# Designing a minibinder against a Bacteroidales thioredoxin

The site on this target, a thiol reductase thioredoxin from Bacteroidales, poses a problem of mixed chemistry. Flexible, hydrophobic methionines lie among charged side chains on strands and a helix, so a binder must cover the former while accommodating the latter. Every structure and binding effect here is computed, not measured.

Target sequence: MESSIKFTPESWEHFVTQNDAVLLYLYNTGCDICNTLRPKVKALVEQKFPKIKLVIINATDNLEFAAQIRMLSVPGIILYMEGKEMFRANGLIALSDFELKIRRPYEMMFE

Starting binder, a 72-residue helical design: MQEEKERIYKEIKELVEEFFKKHKITDRQREIIEDGLEAMENLVNAKDDGNSLSYIKVWAKILKRYLKKLSQ

The binder's third helix lies against target Met86 and Met108, while its second helix faces target Arg104 and Glu107. All residues numbered above 80 belong to the target, and the rest to the binder. Each candidate is made from and compared with the incumbent, the best design so far.

## I62L

As a result of I62L, predicted affinity increases sharply. In the third helix, Ile62 contacts target Met81, Glu82, Met86, Met108 and Met109. Leu62 keeps Glu82 and Met86, leaves the other three and reaches Pro105. Nearby, target Arg104 trades binder Glu38 and Trp59 for Glu31 and Ile32, and comes close to the like-charged Arg28.

Leucine branches farther from the backbone than isoleucine and suits helices better, so the gain plausibly reflects fit rather than breadth of contact. This candidate becomes the incumbent.

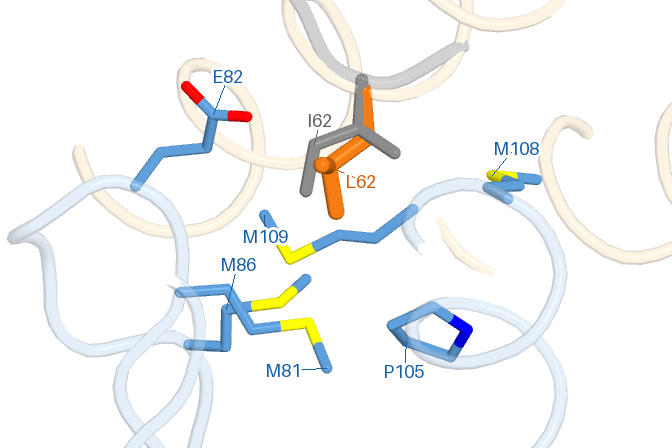
I62L with target Met81, Glu82, Met86, Pro105, Met108 and Met109, showing the old side chain in gray, the new one in orange and target residues in blue. Each close-up shows one of several predicted models, with close polar atoms joined by dashes; a bond that most other predictions lack is treated as absent in the text.

## A39D

The binder carrying A39D is predicted to underperform the incumbent by a wide margin. Ala39, in the second helix, has no consistent target contact. Asp39 forms a salt bridge with target Arg104, which returns to binder Trp59 and loses its bridge to Glu31. One bridge thus replaces another, and the new carboxylate may be uncomfortable a turn away from binder Asp35. Ala39 stays.

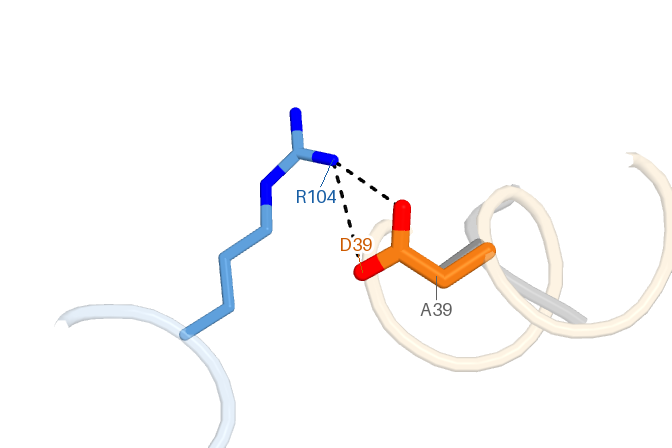
A39D beside target Arg104.

## V58L

In the V58L variant, modelled binding is much weaker than in the incumbent. Val58, in the third helix, rests against target Lys84 and Met86. With leucine, the complex cannot be placed reliably, so there are no new contacts to interpret. The space against the strand may be too shallow for a longer side chain. Valine is retained.

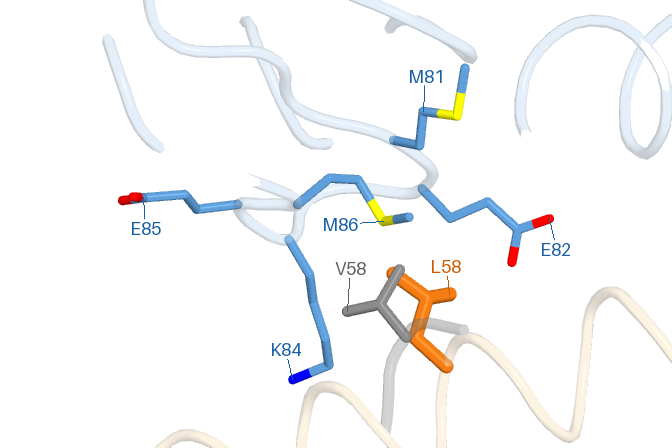
V58L with target Met81, Glu82, Lys84, Glu85 and Met86.

## K69R

For the K69R variant, predicted affinity stays level. Lys69, near the end of the third helix, hydrogen-bonds to the backbone of target Met108 and Glu111. Arginine keeps both and adds the backbone of Met109. Either cationic donor seems adequate for this end of the target, and the incumbent keeps lysine.

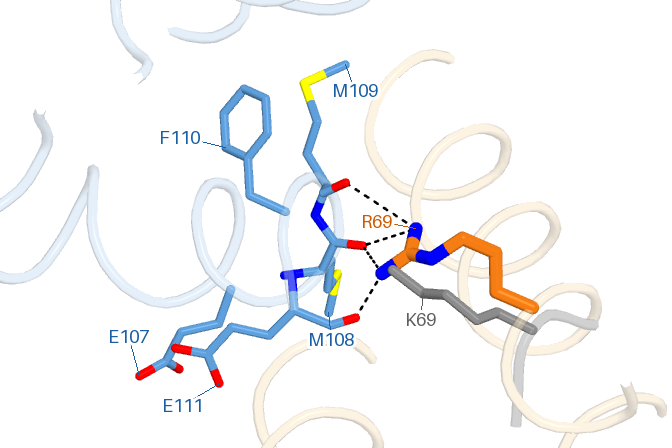
K69R beside target Glu107, Met108, Met109, Phe110 and Glu111.

## L63M

Computed binding with L63M improves. Both leucine and methionine at this third-helix position contact target Met108, but the unbranched methionine may mold to it more closely.

The second helix also changes partners. Binder Glu38 replaces Glu31 in bridging target Arg104, Ile32 shifts from Arg104 to Glu111, and Arg28 no longer crowds Arg104, although Asp35 now lies near the like-charged Glu107. The contacts do not separate local fit from these shifts. L63M joins I62L in the incumbent.

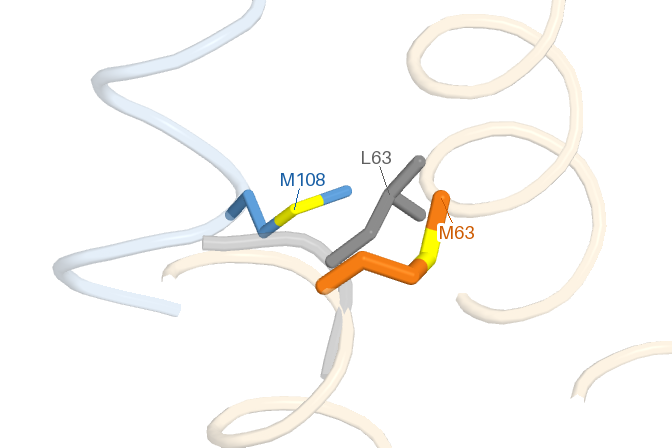
L63M with target Met108.

## K61L

Once K61L is made, the modelled interaction is about as strong as in the incumbent. Lys61, in the third helix, forms a salt bridge with target Glu82, whereas leucine simply leans against that residue. Target Arg104 also switches from binder Glu38 back to Glu31. The lysine's bridge appears dispensable, perhaps because binder Arg65 also serves Glu82. The edit is not adopted.

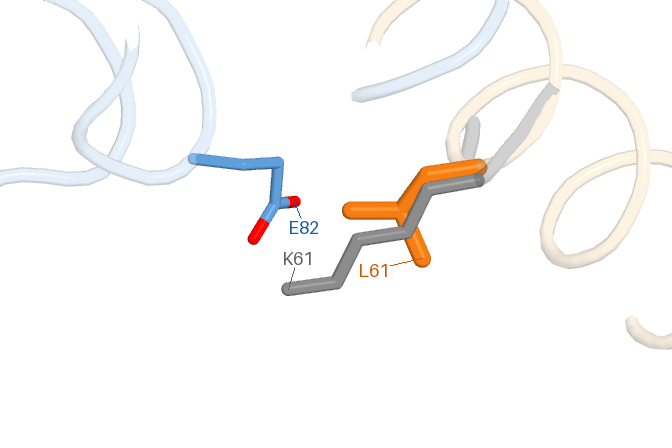
K61L with target Glu82.

## K61I

As a result of K61I, predicted affinity holds. Isoleucine likewise exchanges the salt bridge to target Glu82 for nonpolar contact, and target Arg104 again pairs with binder Glu31. Position 61 seems insensitive to branching as well as charge. Lys61 remains.

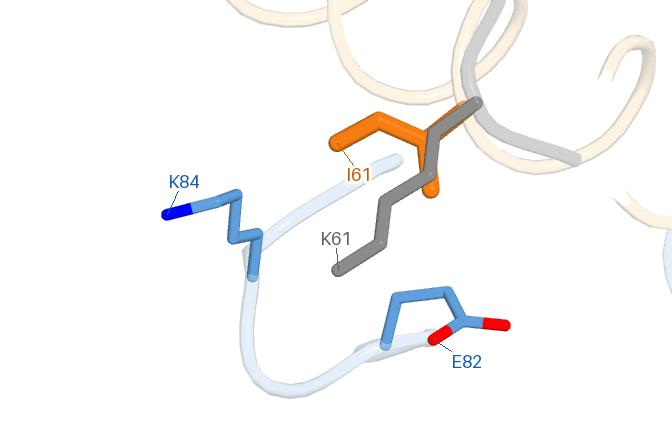
K61I with target Glu82 and Lys84.

## D35N

The binder carrying D35N is predicted to outperform the incumbent. Asp35, in the second helix, lies against target Arg104 but also close to the negative Glu107. Asparagine preserves the shape and the Arg104 contact while removing the charge, so relief of repulsion is the likely benefit. In the third helix, Lys61 settles against target Glu82 and Leu62 reaches Met109. The incumbent now carries D35N/I62L/L63M.

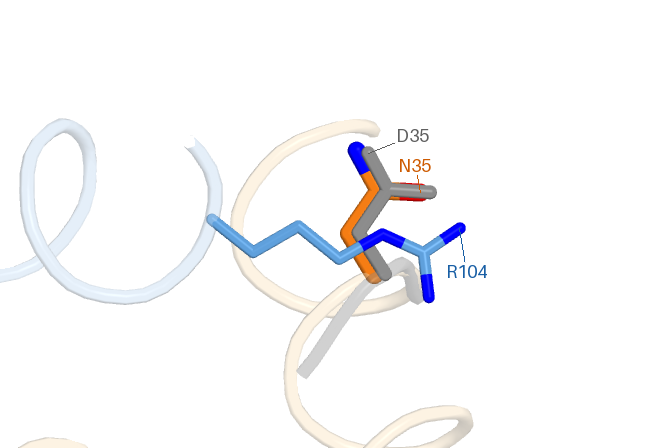
D35N beside target Arg104.

## R65K

In the R65K variant, computed binding is about as strong as in the incumbent. Lysine preserves this third-helix salt bridge to target Glu82 and also lies against that side chain. Binder Lys61 loses its close fit with Glu82, and Leu62 loses Met109. Either positive residue appears to serve, and Arg65 stays.

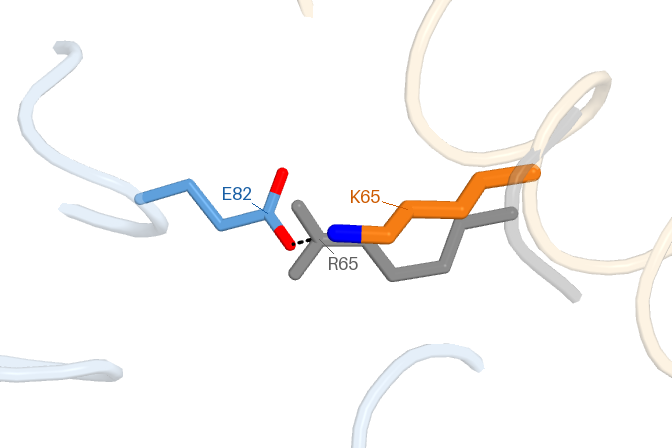
R65K with target Glu82.

## K69W

For the K69W variant, predicted affinity falls. The incumbent's Lys69 donates a hydrogen bond to the backbone of target Glu111, while tryptophan only grazes that residue. Binder Leu62 also loses target Met108 and Met109, and Lys61 loosens against Glu82. Since arginine is tolerated here, the target's acidic terminus probably favors a flexible, positive donor over a bulky ring. Lysine is kept.

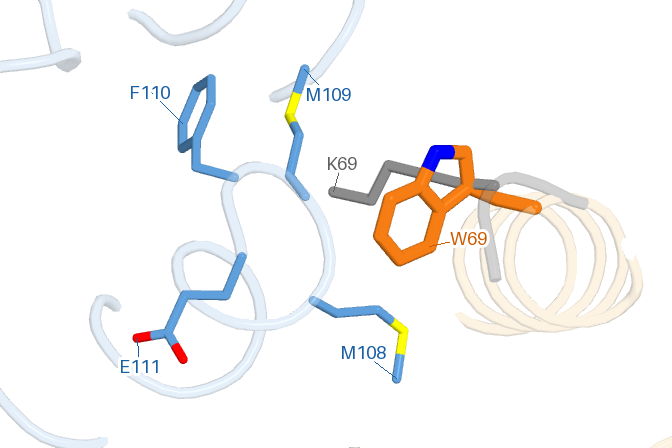
K69W beside target Met108, Met109, Phe110 and Glu111.

## A39D with Asn35 and Met63

Modelled binding with A39D holds in this background. Ala39 only brushes target Arg104, and aspartate again forms a salt bridge to it, this time without disturbing other contacts. The contrast with the earlier steep loss may reflect the neutral Asn35 nearby, but L63M has also been added, so the cause is not isolated. The bridge brings no net gain in either setting, and alanine stays.

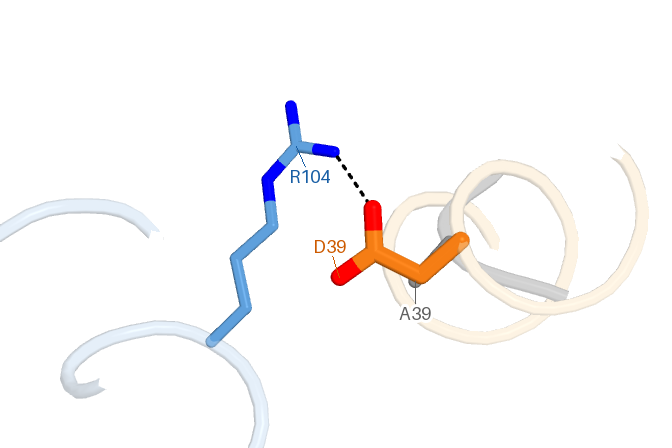
A39D with target Arg104.

## Y9L

Once Y9L is made, the predicted interaction is essentially preserved. Position 9 lies in the binder's first helix, where neither tyrosine nor leucine makes lasting contact with the target. The edit is not carried forward.

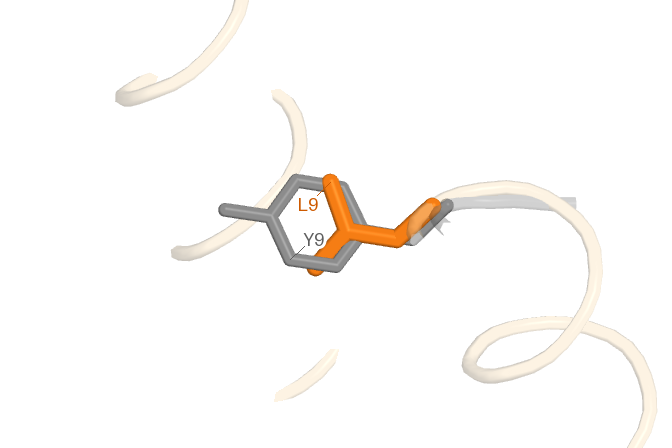
Y9L, with no target residue close enough to be drawn.

## K61I with Asn35

As a result of K61I, predicted affinity again holds. Lys61 now both lies against target Glu82 and bridges to it, and isoleucine retains only the nonpolar contact. Binder Leu62 loses target Met109 as well. The charge at position 61 still looks optional, and the incumbent is unchanged.

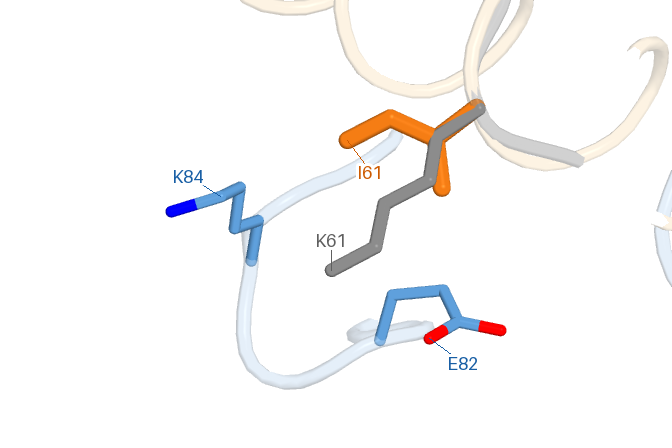
K61I beside target Glu82 and Lys84.

## S52A

The binder carrying S52A is predicted to match the incumbent. Neither serine nor alanine at this third-helix position engages the target consistently. Alanine generally favors helices, but no benefit shows here, and Ser52 remains.

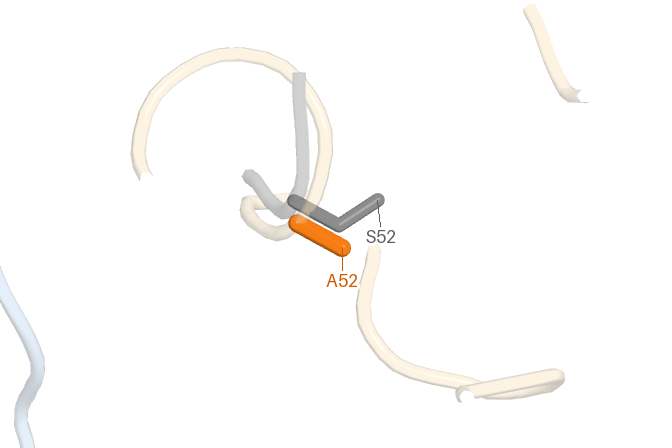
S52A, with no target residue near enough to be drawn.

## A39G

In the A39G variant, modelled binding is weaker than in the incumbent. Glycine, like alanine, makes only glancing contact with target Arg104. However, binder Asn35 loses Arg104, and Lys61 fits less closely against target Glu82. Glycine's backbone freedom may loosen the second helix, which would explain a cost at so peripheral a position. Alanine is retained.

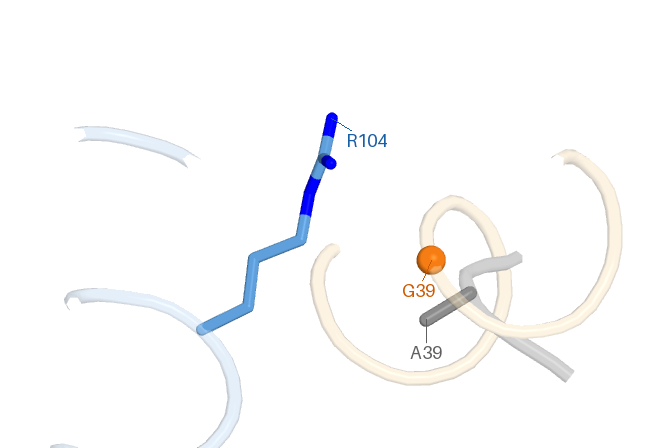
A39G beside target Arg104.

## W59Y

For the W59Y variant, predicted affinity falls. From the third helix, Trp59 spans target Met86, Arg104, Pro105 and Met108, linking strand and helix. Tyrosine keeps all but Arg104. Binder Asn35 also loses Arg104, Leu62 loses Met108, and Lys61 loosens against Glu82. The smaller ring probably fills this central space less well and gives its neighbors less support. Trp59 stays.

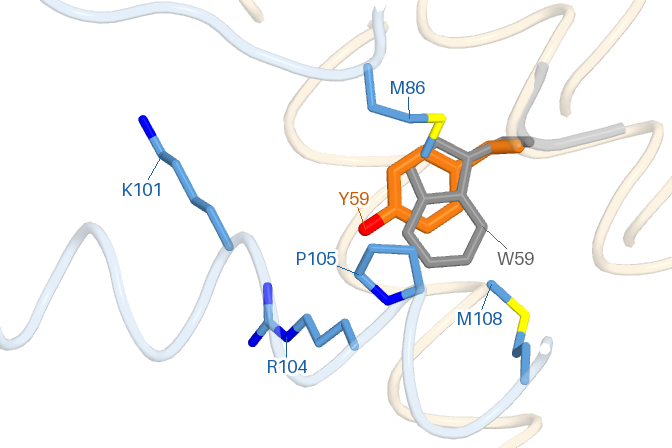
W59Y with target Met86, Lys101, Arg104, Pro105 and Met108.

## Y55R

Computed binding with Y55R worsens. Tyr55, in the third helix, lies along target Glu85, Met86 and Phe87 and hydrogen-bonds to Glu85. Arginine makes a salt bridge to Glu85, still touches Met86 and hydrogen-bonds to its backbone, but gives up the broad cover of the strand. Binder Leu62 also loses target Glu82 and Met86. The new polar bonds apparently cannot repay the lost packing, so tyrosine is kept.

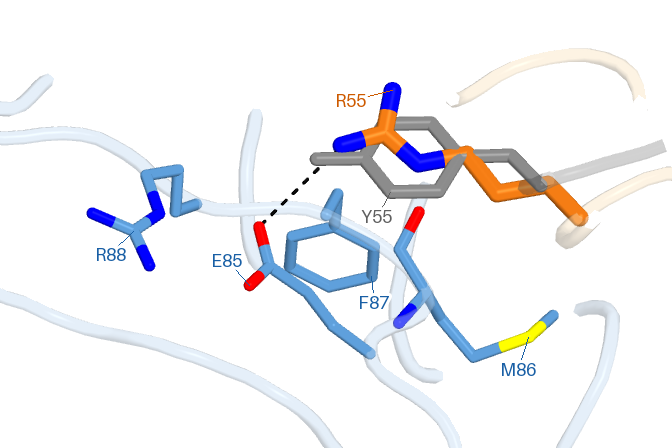
Y55R with target Glu85, Met86, Phe87 and Arg88.

## The resulting design

The best design overall is D35N/I62L/L63M. It has a confidently modelled interface and is predicted to bind far better than the starting binder.

Final sequence: MQEEKERIYKEIKELVEEFFKKHKITDRQREIIENGLEAMENLVNAKDDGNSLSYIKVWAKLMKRYLKKLSQ

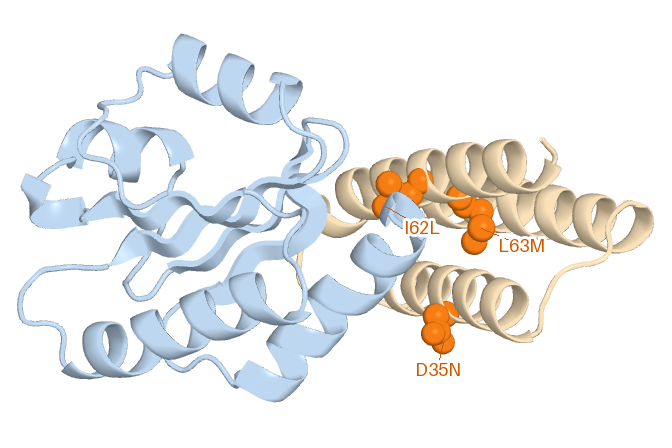
The whole final complex, with the target in pale blue, the binder in pale orange and side chains that differ from the start as orange spheres.

## What this target wants

The predictions favor a closely fitted hydrophobic face on the binder's third helix, covering target Met86, Pro105 and Met108. That means aromatic tyrosine at 55 along the strand, compact valine at 58, broad tryptophan at 59, leucine at 62 and flexible methionine at 63. Binder Tyr66 and Ile32 also cover Met108, though neither is varied here.

At the rim, the predictions favor neutral asparagine over aspartate at 35, near target Glu107. Lysine and arginine serve equally at 65, facing Glu82, and at 69, facing the terminal backbone. Binder Arg28 and Glu38 supply further, untested salt bridges, while positions 9, 52 and 61 tolerate the substitutions tried.

The modelled outcomes argue against a longer side chain at 58, a smaller ring at 59, tryptophan at 69, glycine at 39 and acids at both 35 and 39. They also give no support to adding salt bridges for their own sake, least of all at the expense of the aromatic cover at 55.